Engineer: The target is the nucleoid-associated protein EspR, and the starting design is a 94-residue minibinder. How does it sit?

Target: MSTTFAARLNRLFDTVYPPGRGPHTSAEVIAALKAEGITMSAPYLSQLRSGNRTNPSGATMAALANFFRIKAAYFTDDEYYEKLDKELQWLCTMRDDGVRRIAQRAHGLPSAAQQKVLDRIDELRRAEGIDA

Starting design: SRKQAEAIESLVKALIMVYEALAPEKNEEVEKAYKELEDLVAKKVAEGKSPEEIVEAIKKEKEKQEEKLRGSIGFLRITMFFYNLYLLIKDYLQ

Structure prediction before any mutation:
Amino acid sequence: MSTTFAARLNRLFDTVYPPGRGPHTSAEVIAALKAEGITMSAPYLSQLRSGNRTNPSGATMAALANFFRIKAAYFTDDEYYEKLDKELQWLCTMRDDGVRRIAQRAHGLPSAAQQKVLDRIDELRRAEGIDA
Amino acid sequence: SRKQAEAIESLVKALIMVYEALAPEKNEEVEKAYKELEDLVAKKVAEGKSPEEIVEAIKKEKEKQEEKLRGSIGFLRITMFFYNLYLLIKDYLQ
Repeated sequence: MSTTFAARLNRLFDTVYPPGRGPHTSAEVIAALKAEGITMSAPYLSQLRSGNRTNPSGATMAALANFFRIKAAYFTDDEYYEKLDKELQWLCTMRDDGVRRIAQRAHGLPSAAQQKVLDRIDELRRAEGIDA
Repeated sequence: SRKQAEAIESLVKALIMVYEALAPEKNEEVEKAYKELEDLVAKKVAEGKSPEEIVEAIKKEKEKQEEKLRGSIGFLRITMFFYNLYLLIKDYLQ
């Protein structure tokens, strides 16, 4: 069973936003589209997000996809959706500054020591079942 | 300084290493983008460019790669990578 347009749109709002801040608001999306010459009313976007409007035009889907910097296929192609959703899940986990701190601590290590860091990451990922 | 320029290169390599280790799956376009960035930074360091010049080159490379990868599966990964790289370099240079 495929996800709805509203579900896919809300997933983008929930996960795709600049690092160092929180999610985009509907008002930000509307303002950004207006700056590019595309009018979208707040009630209409609210209806898309609530599922009260289920058949946005191709132009509407393209405008929303462009705002989030993804292909409109995300909304219409289930295989593409599933591939991108893996990246969205990863994006959520990578917002933590821990990744940056690992890189900060690893830089300057000799190559052999950096390889040990990689080996340890691989061991932990296998132990947690992440890479299966 | 030369020490700072070499540290920027080391930070780029380290962040690439971590991002590749944690990636949900391999992505050839992203891996190519990492390689192009790494080669660019290595070239600028070898040319004796200042840390400020290298940061500027990285900013231009960010724009280039984001435009090239716009709409692709790896776009968000690349955007997050460059943002974290900027913060990493900024923290080092302070």

Analyst: Binder helix 1 lies along target V99, A103 and H107, reaching W90 and M94. The loop before binder helix 4 meets target R69 and Y80, and helix 4 itself contacts target P19, L91 and R100. All structures and binding effects here are computed estimates that await experimental confirmation.

Engineer: With that design as the parent, what does the binder mutation E38K do to complex formation?

Analyst: It is predicted to leave it about the same. Neither side chain at this helix 2 position makes steady contact with the target. The parent stays.

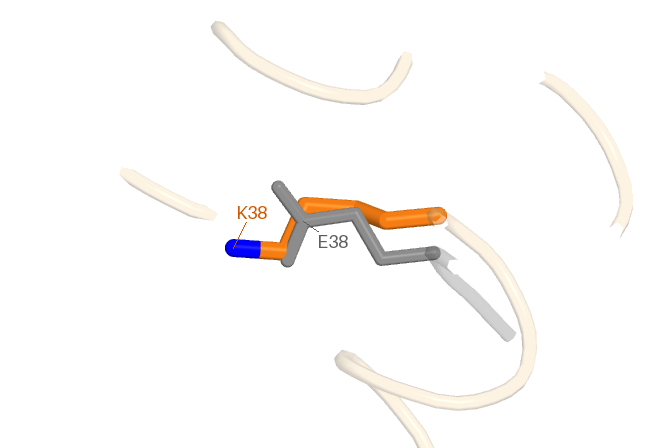
E38K, with no target residue near enough to draw; close-ups show the old side chain in gray, the new in orange and target residues in blue. Throughout, dashed lines are the polar contacts of just the one model drawn; a bond that most other predictions lack is treated as absent in the text.

Engineer: Does E25N favour or disfavour binding?

Analyst: Neither, by prediction. The loop glutamate forms a salt bridge with target K86, while asparagine has no lasting contact. That bridge seems dispensable.

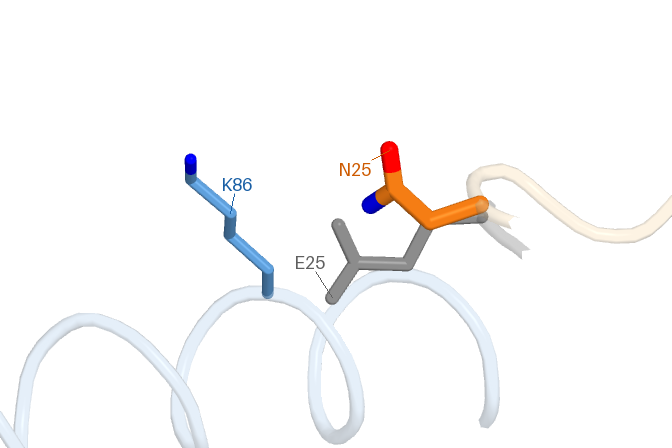
E25N with target K86.

Engineer: Is binding gained or reduced with L88Y?

Analyst: Predicted binding is reduced. Leucine in helix 4 rests against target R100 and Q104. Tyrosine leaves R100 and hydrogen-bonds to the backbone of target A103 and Q104. Meanwhile binder S10 loses its hydrogen bond to target G108, and binder A14 comes off target A103, so the ring may be crowding helix 1.

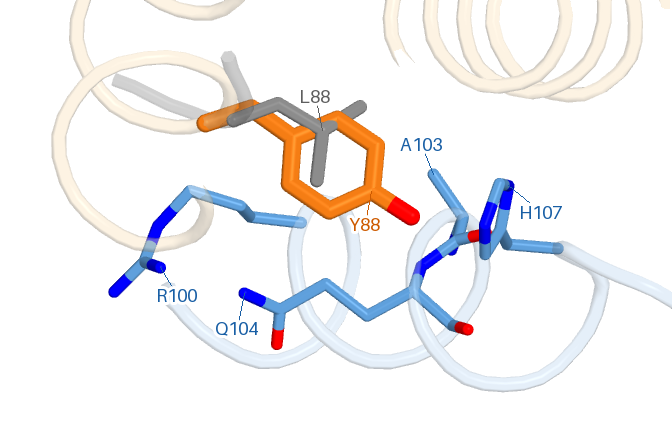
L88Y with target R100, A103, Q104 and H107.

Engineer: How does M17L affect complex formation?

Analyst: Little change is expected. Both residues touch target Q114 and L118 from helix 1, so either hydrophobic side chain appears to serve.

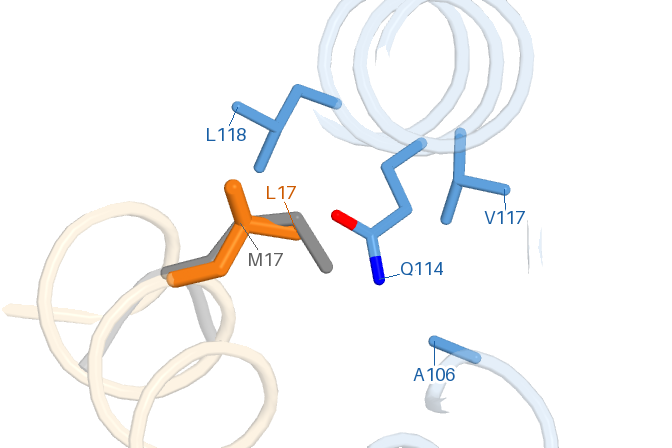
M17L with target A106, Q114, V117 and L118.

Engineer: Does L88M favour binding or disfavour it?

Analyst: It is predicted to do neither. Methionine keeps leucine's contacts with target R100 and Q104 and adds A103. A flexible chain probably fits here more easily than tyrosine's ring, but the parent keeps leucine.

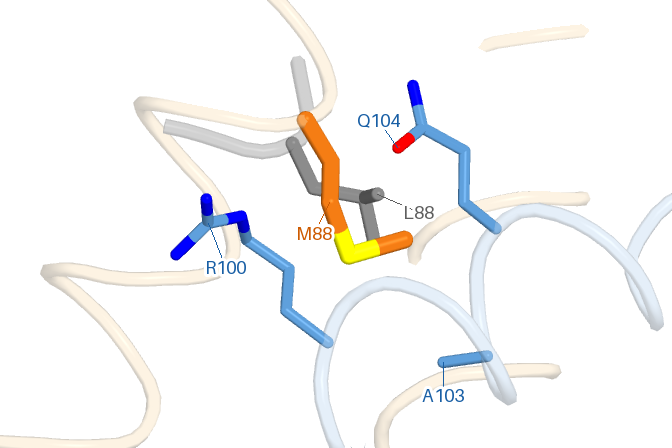
L88M with target R100, A103 and Q104.

Engineer: Is binding gained or lost with Y83Q?

Analyst: Modelled binding is essentially unchanged. Tyrosine in helix 4 lies against target P19, and glutamine touches both P18 and P19. This target loop apparently needs no aromatic partner.

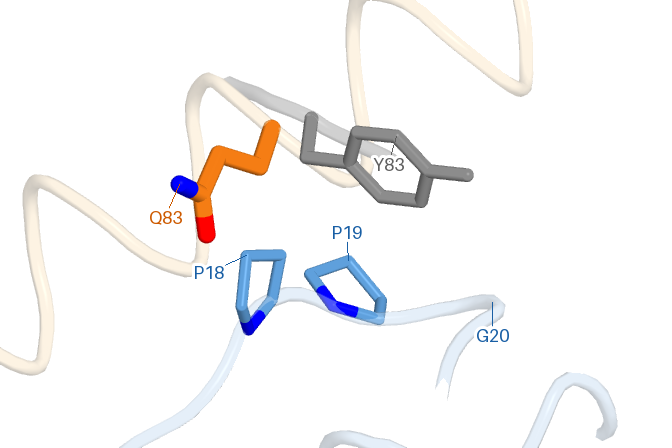
Y83Q with target P18, P19 and G20.

Engineer: What happens to complex formation with L22K?

Analyst: It is predicted to be disfavoured. Like leucine, lysine in helix 1 contacts target M94 and V99 and makes a backbone hydrogen bond to target W90. The contacts don't explain the drop, though placing a charge beside nonpolar residues may be costly.

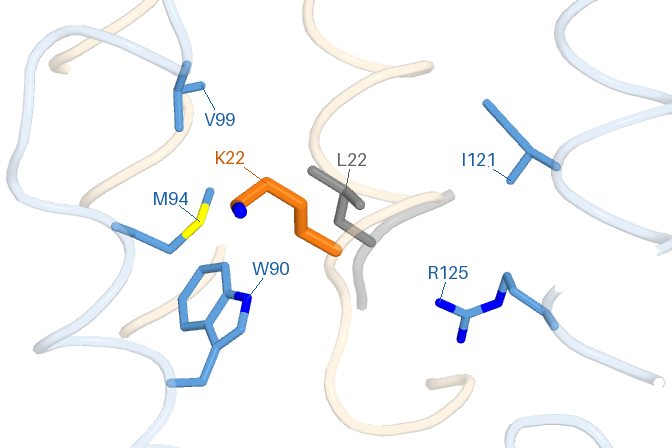
L22K with target W90, M94, V99, I121 and R125.

Engineer: Which way does L87E move binding?

Analyst: Neither way, in the prediction. Both side chains lie against target R100 from helix 4. Despite its opposite charge, glutamate forms no salt bridge with it.

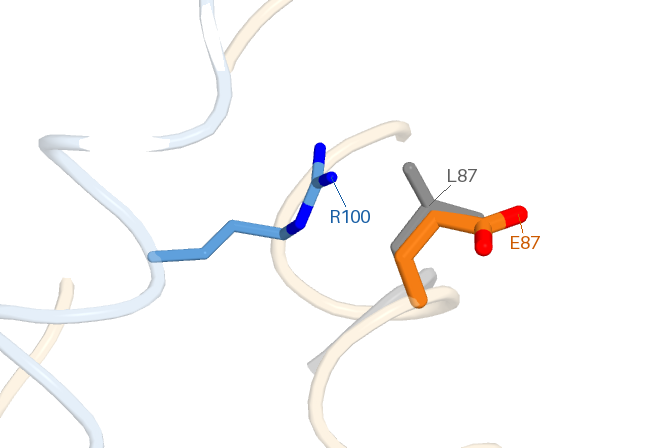
L87E with target R100.

Engineer: Any gain or reduction with Y83V?

Analyst: Computed binding stays about level. The smaller valine still reaches target P19, again suggesting the ring is optional. The starting design remains the parent.

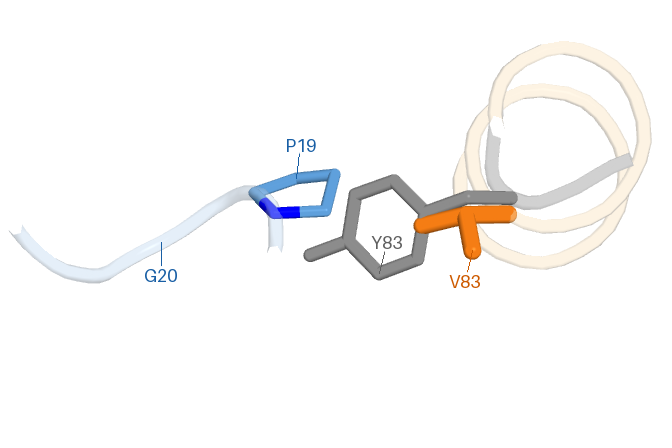
Y83V with target P19 and G20.

Engineer: What is the effect of Y19F on complex formation?

Analyst: It is predicted to be favoured. Both rings sit against target W90, M94 and V99 from helix 1. Tyrosine's hydroxyl has no hydrogen bond to the target, so removing it plausibly suits this greasy patch. This variant becomes the parent.

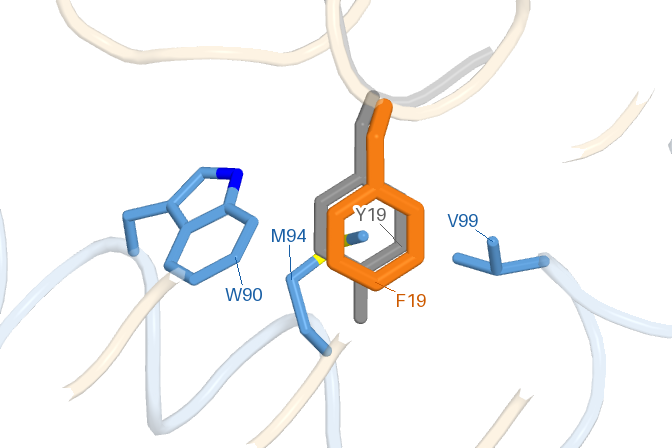
Y19F with target W90, M94 and V99.

Engineer: Does F75I favour or disfavour binding?

Analyst: It favours binding, according to the prediction. Isoleucine, early in helix 4, keeps phenylalanine's contact with target R69, and binder E66 in helix 3 gains a salt bridge to that arginine. The smaller side chain may make room for the pairing. The parent now carries Y19F+F75I.

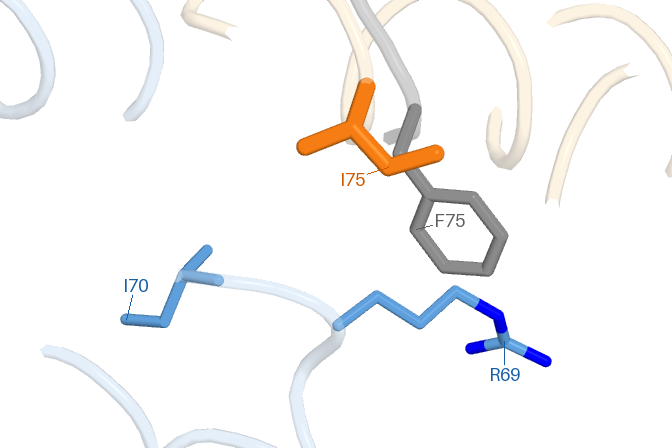
F75I with target R69 and I70.

Engineer: Is binding gained or reduced with I75W?

Analyst: It is expected to be reduced. Tryptophan still touches target R69, but the salt bridge from binder E66 disappears. Both aromatic residues lack that bridge, which supports the idea that bulk here obstructs it. Isoleucine stays.

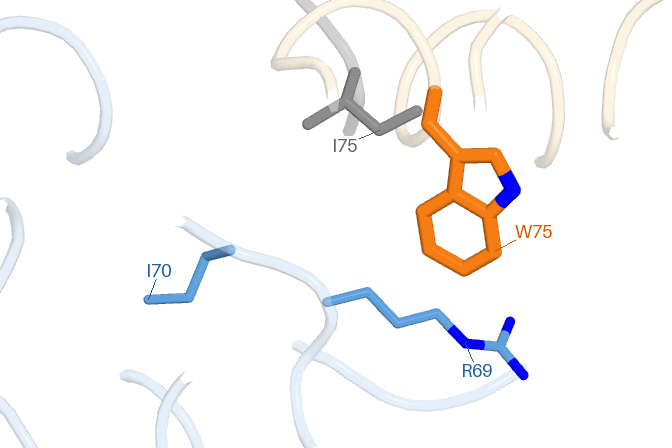
I75W with target R69 and I70.

Engineer: What does R70D+R77Y do to complex formation?

Analyst: It is predicted to be strongly disfavoured. Binder R70, in the loop, hydrogen-bonds to the side chain and backbone of target N66 and lies against target R69. Aspartate loses those bonds and only grazes R69. In helix 4, tyrosine replaces binder R77's salt bridge to target E87 with a hydrogen bond. The bridge from binder E66 also goes. These polar links probably matter, but the blame can't be divided between the mutations.

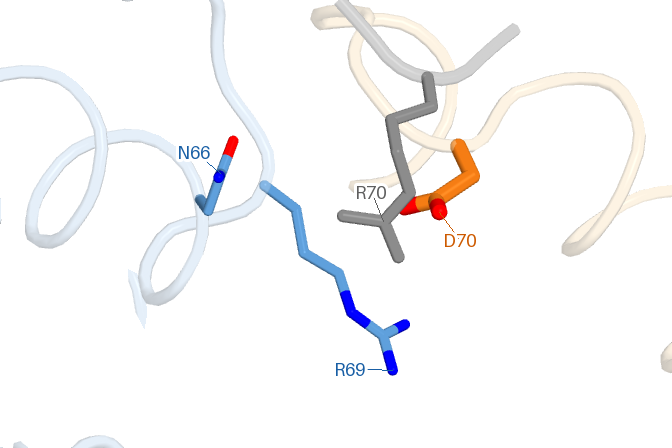
R70D with target N66 and R69.

Engineer: Does A23G+Y83D favour or disfavour binding?

Analyst: The pair is predicted to favour it. In the loop after helix 1, alanine only brushes target M94, and glycine brushes W90 as well. Aspartate at binder position 83 keeps target P19 but loses P18. Elsewhere, binder L76 gains target L84, and binder E25 no longer sits near the like-charged target E87. Those shifts may help, though neither mutation can be credited alone. Both join the parent.

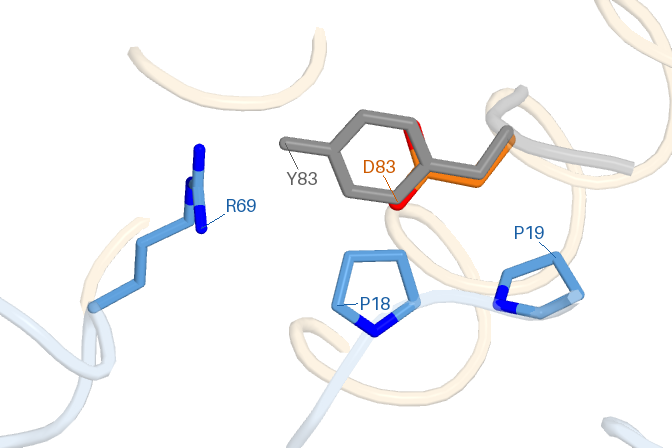
Y83D with target P18, P19 and R69.

Engineer: Is binding gained or reduced with L76M?

Analyst: Neither, as modelled. Leucine in helix 4 nestles among target V16, I70, L84 and L91, and methionine trades I70 for target L88. The hydrophobic pocket seems to accept either, and leucine stays.

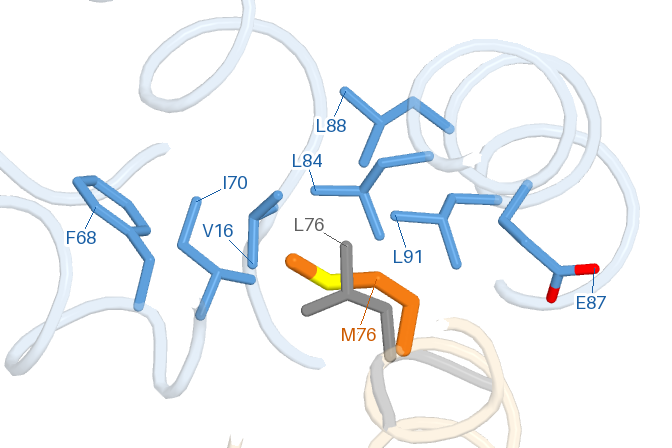
L76M with target V16, F68, I70, L84, E87, L88 and L91.

Engineer: How does N84D affect complex formation?

Analyst: It is predicted to be disfavoured. Asparagine in helix 4 hydrogen-bonds to target R100 and the backbone of target M94. Aspartate makes a salt bridge with R100 but loses the backbone bond, probably because it cannot donate a hydrogen as the amide does.

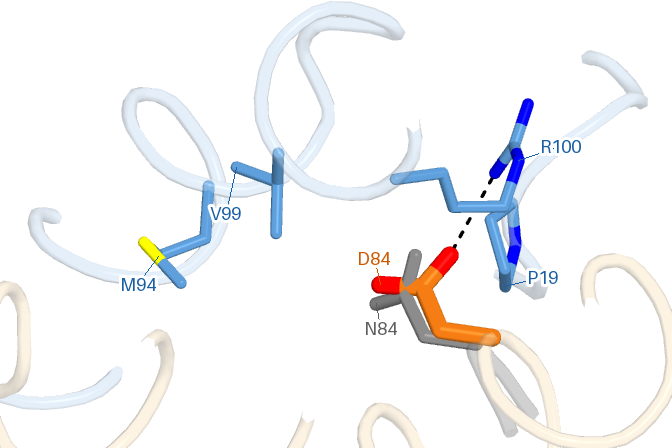
N84D with target P19, M94, V99 and R100.

Engineer: Which design comes out best overall?

Analyst: The one carrying Y19F+A23G+F75I+Y83D. It is predicted to bind far better than the start, and its interface is modelled with confidence.

Final design: SRKQAEAIESLVKALIMVFEALGPEKNEEVEKAYKELEDLVAKKVAEGKSPEEIVEAIKKEKEKQEEKLRGSIGILRITMFFDNLYLLIKDYLQ

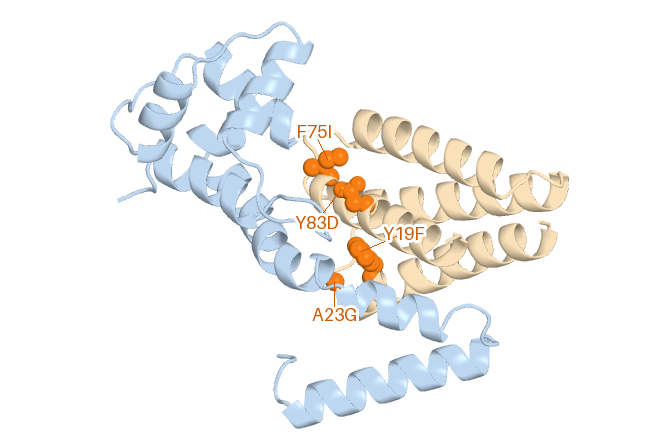
The whole final complex, with the target in pale blue, the binder in pale orange and side chains that differ from the start as orange spheres.

Engineer: So what does this target want from a binder?

Analyst: The predictions favour a largely nonpolar helix 1, with binder A14, L15 and V18 around target A103, phenylalanine at 19 against target M94 and V99, and leucine over lysine at 22. In helix 4, they favour isoleucine over an aromatic at 75, and leucine or methionine at 76 and 88, avoiding tyrosine at 88.

The favoured polar links join binder S10 to target H107, binder E66 to target R69, binder R70 to target N66, binder R77 to target E87, and binder N84 to target M94 and R100. Binder position 83 is tolerant, and its aspartate is favoured together with glycine at 23. The predictions argue against replacing both arginines with aspartate and tyrosine, and against giving up the amide at 84 for a salt bridge.